Q: A lone tyrosine sits on a strand beside an otherwise helical site on this target, a RelE/ParE family toxin of a type II toxin-antitoxin system from Hyphomicrobiales.

The target sequence is: MHIVYTRRALDHLATHAAAIARDNPGAAREQVARIRRSINQLATFPDMGRPGRIEGTRELAAPRTQFVIVYRTEPQRVVILRVLHGRQKYP

The starting 93-residue minibinder is: MSEEDREVVKEFARYMVRLLEKAIKEGINEKKAKKVIKRLKKRFDKVPEAAKKEVERFIEVFEILVQLAEGNEEALRSAVEVLIRRLKEFIEQ

The two are predicted to dock like this:
């Protein structure tokens, strides 16, 4: 399956990248690698996340991070909707 | 950070926007993104120490977004467009 990012998901990632780089630059690359690996697994295993808070979405916690990936599956692609840190509020 | 130091950071952000906009126009891919990073790091060496921490953060965010978009040119283009918008917002502050 093909991975597509919404603008909102990319804005979330840019914000998180800036915060990680500010607080712990040495850890930034490893946390991003974990997030990327989790997202890429959804291309093969789109159902591995749990049903999300928003109807029609799923949520996957990126292992050994504090990030949750909110996504939906479409016939030929997985759409990454948000990347949330810790207890960020949504919908 | 002083007003003078903030202006140095803004100048770097403007340079970064110029490089990224050129790369978008030419059709950005992973190889071009890595070349832009290399050019940014060369200019970074000349940044005054008082501004290095903030400038380094901009470069790190770009590196992280390139890592995220590995193997996905559509994601890379979109991430660079997001980064350009955020840099322009910083410049306008």
């Amino acid at each position: 399956m093909h991975i597509v990012y919404t603008r909102r998901a990319l804005d979330h990632l840019a914000t998180h990248a800036a915060a990680i780089a500010r607080d712990n630059p040495g850890a930034a690359r490893e946390q991003v690698a974990r997030i990327r690996r989790s997202i890429n697994q959804l291309a093969t295993f789109p159902d591995m996340g749990r049903p999300g808070r928003i109807e029609g979405t799923r949520e996957l916690a990126a292992p050994r991070t504090q990030f949750v990936i909110v996504y939906r599956t479409e016939p030929q692609r997985v759409v990454i909707l948000r990347v949330l840190h810790g207890r960020q509020k949504y919908p | 950070m002083s007003e003078e130091d903030r202006e140095v950071v803004k100048e770097f952000a403007r340079y970064m926007v110029r490089l990224l906009e050129k790369a978008i126009k030419e059709g950005i891919n992973e190889k071009k993104a890595k070349k832009v990073i290399k050019r940014l790091k060369k200019r970074f060496d000349k940044v005054p120490e008082a501004a290095k921490k903030e400038v380094e953060r901009f470069i790190e965010v770009f590196e992280i977004l390139v890592q995220l978009a590995e193997g996905n040119e559509e994601a890379l283009r979109s991430a660079v467009e997001v980064l350009i918008r955020r840099l322009k917002e910083f410049i306008e502050q």

How do they meet?

A: The binder's third and fourth helices lie across target Tyr5, Leu10, Leu13 and a run of alanines, with arginines around the rim. All structures and binding effects here are computed, not measured.

Q: The first round is Lys53→Arg, in the binder's third helix, where the lysine has no steady target contact. What happens?

A: It ranks about the same, so the start remains the running best. The arginine hydrogen-bonds to the backbone of target Arg22, to no evident benefit.

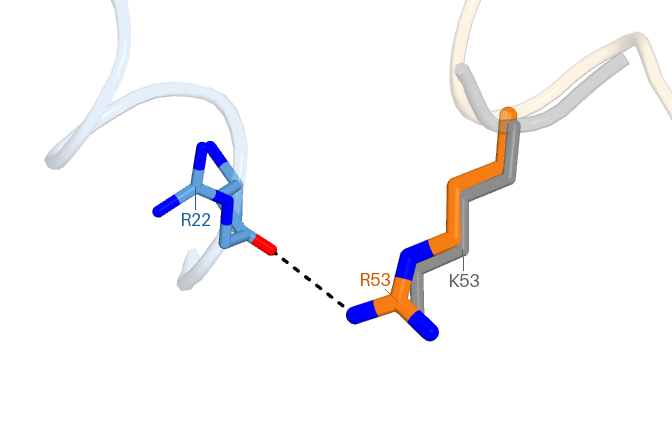
Lys53→Arg near target Arg22, with the old side chain gray, the new one orange and target residues blue. Each close-up shows one of several predicted models, with close polar atoms joined by dashes; the text follows the consensus of the predictions, so the two can differ.

Q: Ala75, in the fourth helix, touches target Tyr5. What does Ala75→Leu do?

A: It ranks better and becomes the running best. The pose shifts, and the leucine reaches target Leu10 and Leu13, probably filling hydrophobic space that a methyl group cannot.

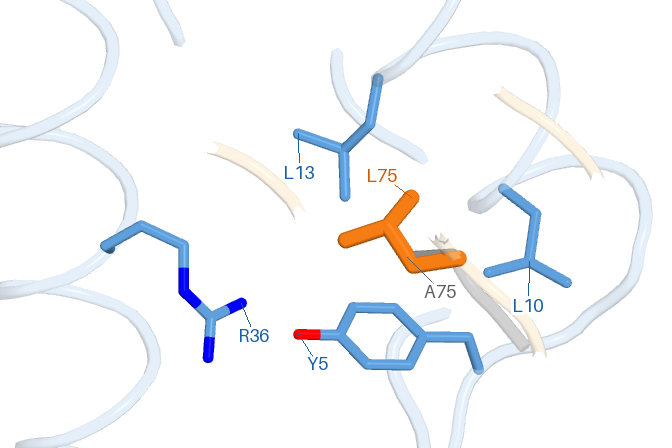
Ala75→Leu among target Tyr5, Leu10, Leu13 and Arg36, with the old binder overlaid on the new pose.

Q: And Lys53→Arg on this background, where the lysine still has no steady partner?

A: The ranking is essentially unchanged, and lysine stays. This time the arginine finds no lasting target contact either.

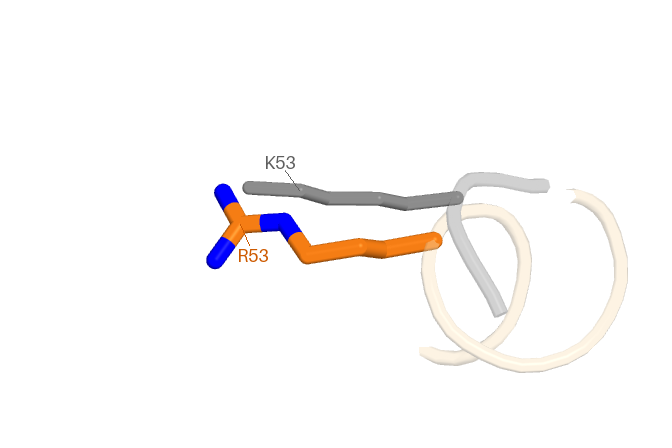
Lys53→Arg, with no target residue close enough to draw.

Q: Glu60, in the third helix, touches target Pro25 and forms a salt bridge with target Arg29. How does Glu60→Phe fare?

A: The substitution is computed to be favorable and is carried forward. The pose moves again, and the ring lies against target Ala21, Pro25, Ala28 and Arg29. Covering this largely nonpolar patch seems worth more than an exposed salt bridge.

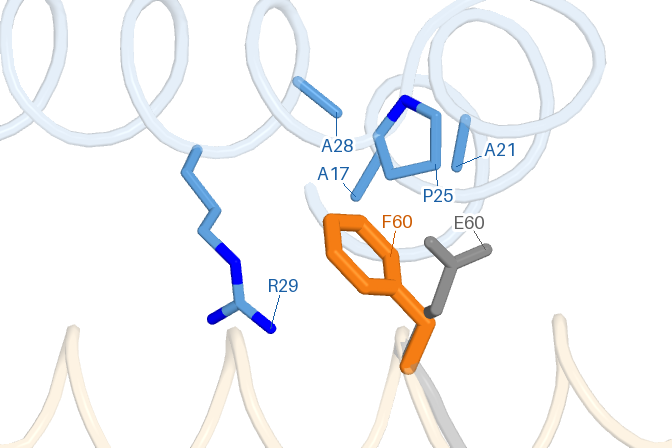
Glu60→Phe beside target Ala21, Pro25, Ala28 and Arg29, with the old binder overlaid on the new pose.

Q: Further along that helix, Ile64 touches target Ala17, Arg29 and Val32, while Leu68 touches target Tyr5, Leu13 and Arg36. What about Ile64→Lys/Leu68→Ile?

A: The pair ranks far worse and is dropped. Ile68 keeps the same partners, but Lys64 brings positive charge near target Arg29, and binder Glu63 loses its salt bridge to that arginine. Repulsion is a plausible cause, though neither substitution is isolated.

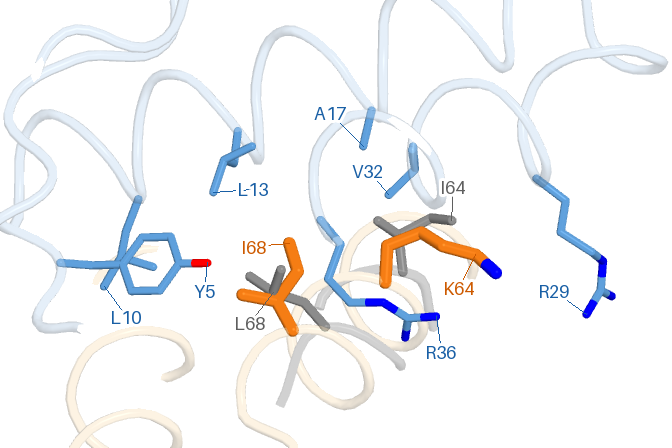
Ile64→Lys/Leu68→Ile facing target Tyr5, Leu13, Arg29, Val32 and Arg36.

Q: Val82, in the fourth helix, rests against target Arg7, Leu10 and Asp11. What comes of Val82→Ala?

A: It is computed to be strongly unfavorable, so valine stays. No reliable pose emerges, which suggests that the valine's bulk helps seat this helix.

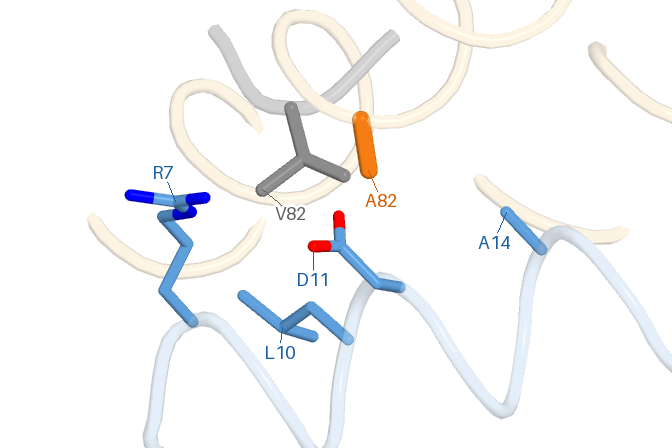
Val82→Ala near target Arg7, Leu10, Asp11 and Ala14.

Q: One turn on, Arg86 forms a salt bridge with target Asp11, hydrogen-bonds to its backbone and to target Thr15, and touches target Ala14. How does Arg86→Asp compare?

A: Far worse is how it ranks, and arginine is retained. The aspartate pairs with target Arg7 but sits near the like-charged Asp11. Losing the hydrogen bonds and adding repulsion probably outweigh the new bridge.

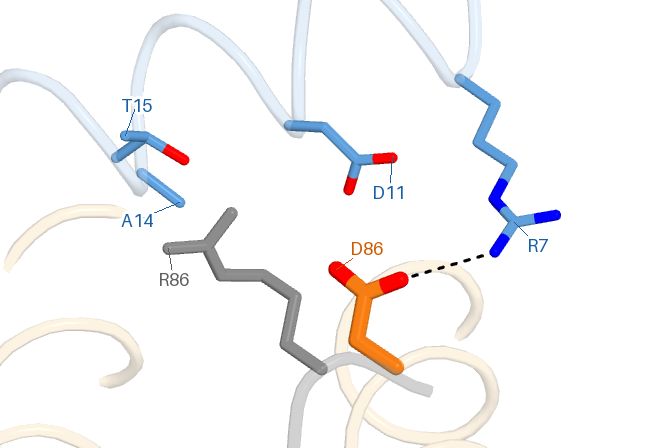
Arg86→Asp with target Arg7, Asp11, Ala14 and Thr15.

Q: In the third helix, Arg57 touches target Ala18 and the like-charged Arg22, while Gln67 only grazes target Arg29 and Arg36. What of Arg57→Trp/Gln67→Met?

A: Together they are computed to be strongly unfavorable, and neither is kept. Trp57 touches target Arg22 but not Ala18; Met67 reaches target Val32 and Ala33, with a backbone hydrogen bond to Arg36. Binder Arg86 also loses part of its hold, but the contacts offer no clear explanation.

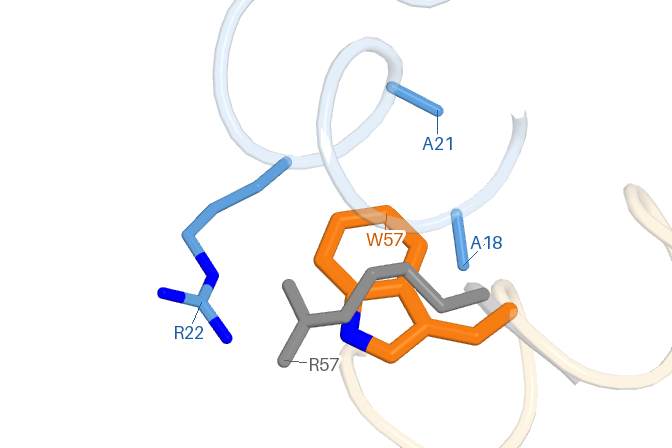
Arg57→Trp beside target Ala18, Ala21 and Arg22.

Q: Leu68 lies against target Tyr5, Leu13 and Arg36, and Glu70, in the following loop, forms a salt bridge with that arginine. What does Leu68→Val/Glu70→Asp give?

A: It ranks level with the running best, which stands. Val68 still reaches target Tyr5 and Leu13, and Asp70 preserves the bridge, so the shorter side chains apparently do enough.

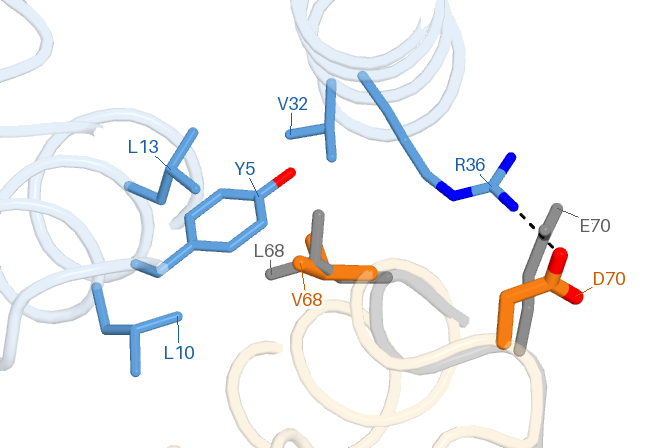
Leu68→Val/Glu70→Asp near target Tyr5, Leu13 and Arg36.

Q: Phe60 covers target Ala21, Pro25, Ala28 and Arg29, and Arg85, in the fourth helix, pairs with target Asp11. How about Phe60→Lys/Arg85→Lys?

A: This ranks far worse and is set aside. Lys60 touches only target Ala21, and Lys85 has no steady partner. The lost nonpolar cover, the lost salt bridge or both could be responsible.

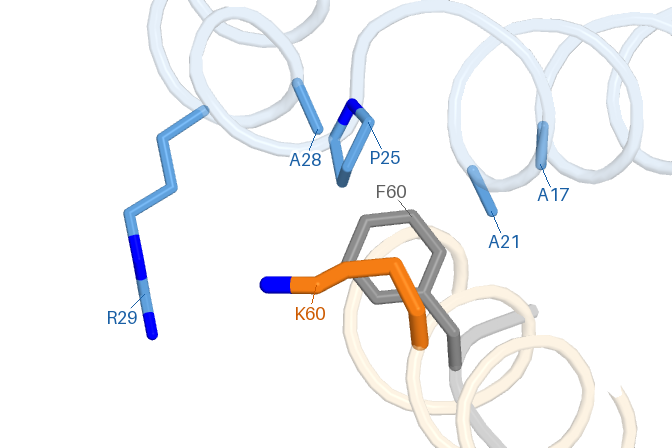
Phe60→Lys near target Ala21, Pro25, Ala28 and Arg29.

Q: What about Leu68→Ala, at the position facing target Tyr5, Leu13 and Arg36?

A: Leucine stays, because the substitution is computed to be strongly unfavorable. Alanine hardly reaches those residues. Since valine is tolerated alongside Asp70, the position seems to need some hydrophobic bulk, though not necessarily leucine.

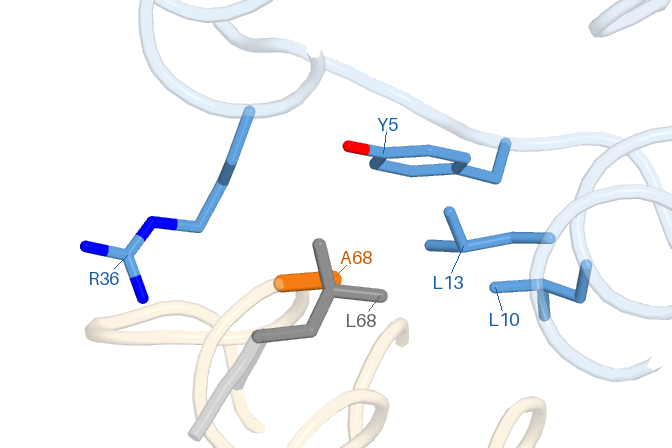
Leu68→Ala facing target Tyr5, Leu10, Leu13 and Arg36.

Q: Ile64 touches target Ala17, Arg29 and Val32, while its neighbor Leu65 has no steady contact in this pose. What follows from Ile64→Phe/Leu65→Phe?

A: The pair ranks better, making a new running best. Phe64 meets target Leu13, Ala17 and Val32, and Phe65 reaches target Leu10 and Ala14. The target's small alanines probably leave room for rings to cover more hydrophobic surface, though the credit cannot be divided between the two.

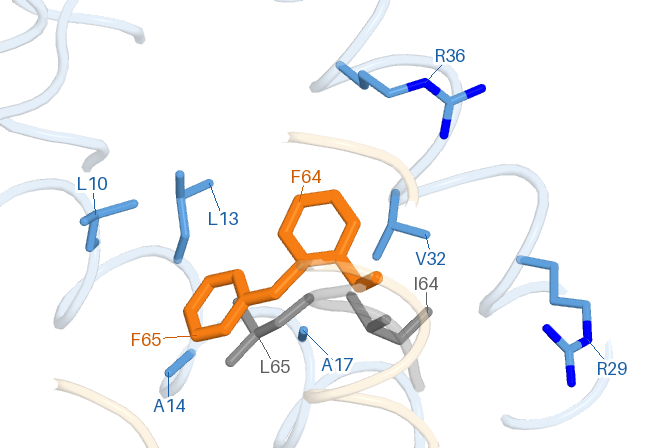
Ile64→Phe/Leu65→Phe against target Leu10, Leu13, Ala14, Ala17 and Val32.

Q: With Phe64 on target Leu13, Ala17 and Val32, what does Phe64→Trp do?

A: It ranks worse, so phenylalanine remains. Tryptophan keeps those partners and adds target His16, but binder Phe60 loses touch with target Arg29 and Val32. The larger ring may improve its own reach at its neighbor's expense.

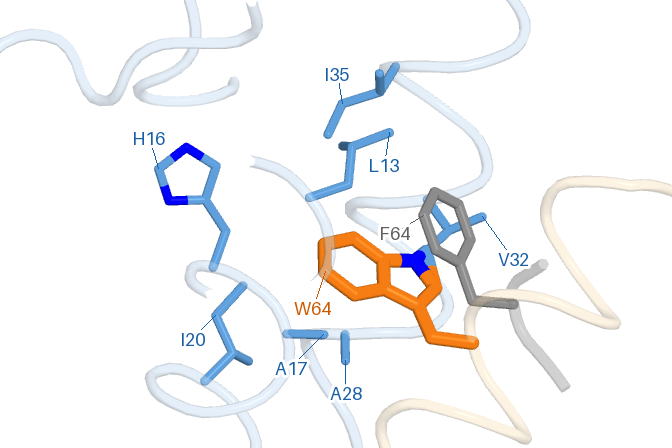
Phe64→Trp among target Leu13, His16, Ala17 and Val32.

Q: Arg57 lies against target Arg22, and Val61, a turn away, sits over target Ala14, Ala17 and Ala18. How does Arg57→Lys/Val61→Ile turn out?

A: The combination is computed to be unfavorable and is not adopted. Lys57 behaves much like the arginine, while Ile61 loses target Ala17. A poorer fit over the alanines is possible, but the lysine may contribute too.

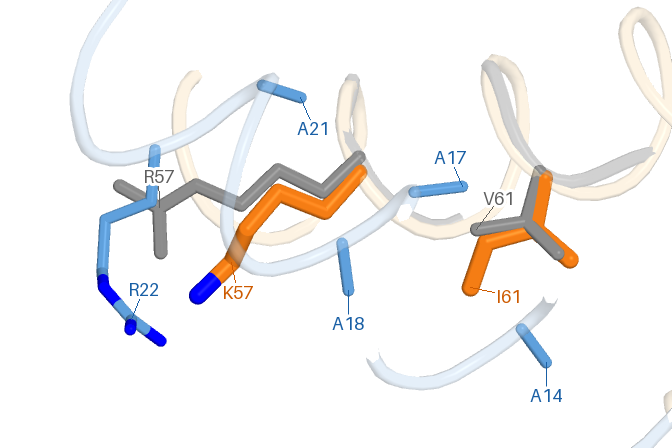
Arg57→Lys/Val61→Ile beside target Ala14, Ala17, Ala18 and Arg22.

Q: Glu70 now hydrogen-bonds to target Asn40, and Ala79, in the fourth helix, touches target Leu10. What about Glu70→Asn/Ala79→Leu?

A: The running best holds, as this pair ranks worse. Asn70 has no steady contact, and Leu79 gains no new partner, while binder Phe65 moves from target Leu10 to Leu13. Crowding around Leu10 or the lost negative charge might explain it.

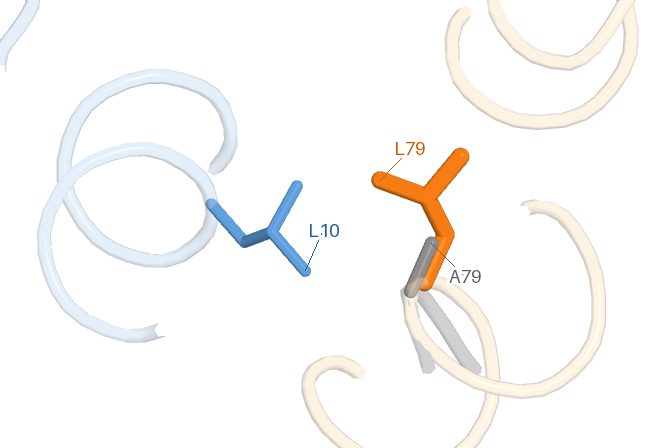
Ala79→Leu next to target Leu10.

Q: And Glu70→Asp alone, at the position bonded to target Asn40?

A: It is computed to be about neutral, and glutamate stays. Aspartate makes no steady contact, so that hydrogen bond appears dispensable and is unlikely by itself to explain the previous round.

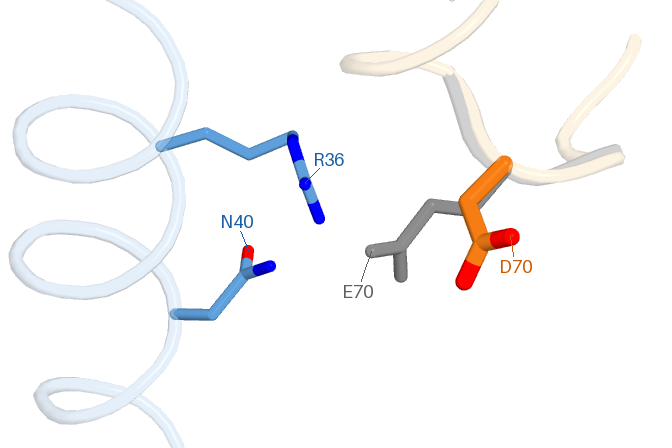
Glu70→Asp near target Arg36 and Asn40.

Q: Val61 sits over target Ala14, Ala17 and Ala18. What does Val61→Tyr do?

A: It ranks far worse and is discarded. The binder has no dependable predicted placement. The helices probably approach too closely here for a large ring.

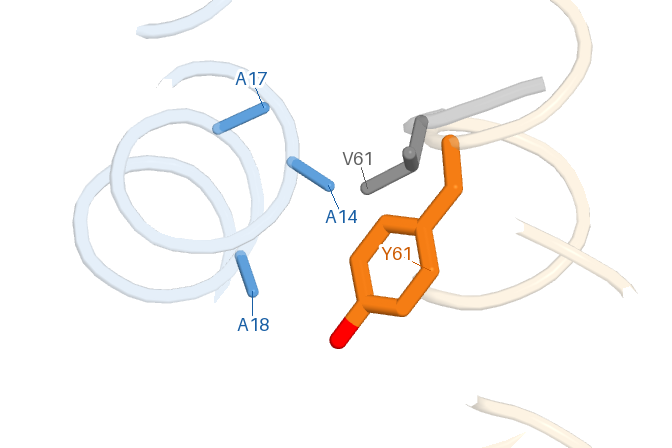
Val61→Tyr facing target Ala14, Ala17 and Ala18.

Q: Which design comes out best overall?

A: The one carrying Glu60→Phe/Ile64→Phe/Leu65→Phe/Ala75→Leu. It ranks far better than the start, with a confidently predicted interface in which Leu75 now rests against target Tyr5.

Its sequence is: MSEEDREVVKEFARYMVRLLEKAIKEGINEKKAKKVIKRLKKRFDKVPEAAKKEVERFIFVFEFFVQLAEGNEELLRSAVEVLIRRLKEFIEQ

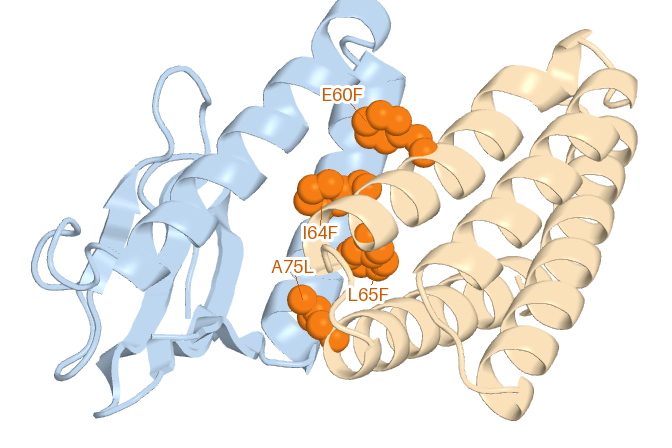
The final complex, with the target pale blue, the binder pale orange and side chains that differ from the start as orange spheres.

Q: What does this target want from a binder?

A: The predictions favor hydrophobic cover fitted to the available space. That means phenylalanine at binder position 60 near target Ala21 and Ala28, the phenylalanine pair at 64 and 65 over target Leu10, Leu13 and Val32, and leucine at 75. Compact valine suits 61, over the target's alanines, and 82, beside target Leu10, while 68 needs a branched hydrophobic side chain against target Tyr5.

At the rim, they favor Arg86 against target Asp11 and Thr15. The salt bridges from binder Arg85 to target Asp11 and binder Glu63 to target Arg29 persist, though neither is tested alone. Positions 53 and 70 tolerate swaps that keep their charge.

The predictions argue against alanine at 68 or 82, tyrosine at 61, tryptophan at 64 and aspartate at 86. Lysine at 60 or 64 also looks risky, though that evidence comes only from paired substitutions.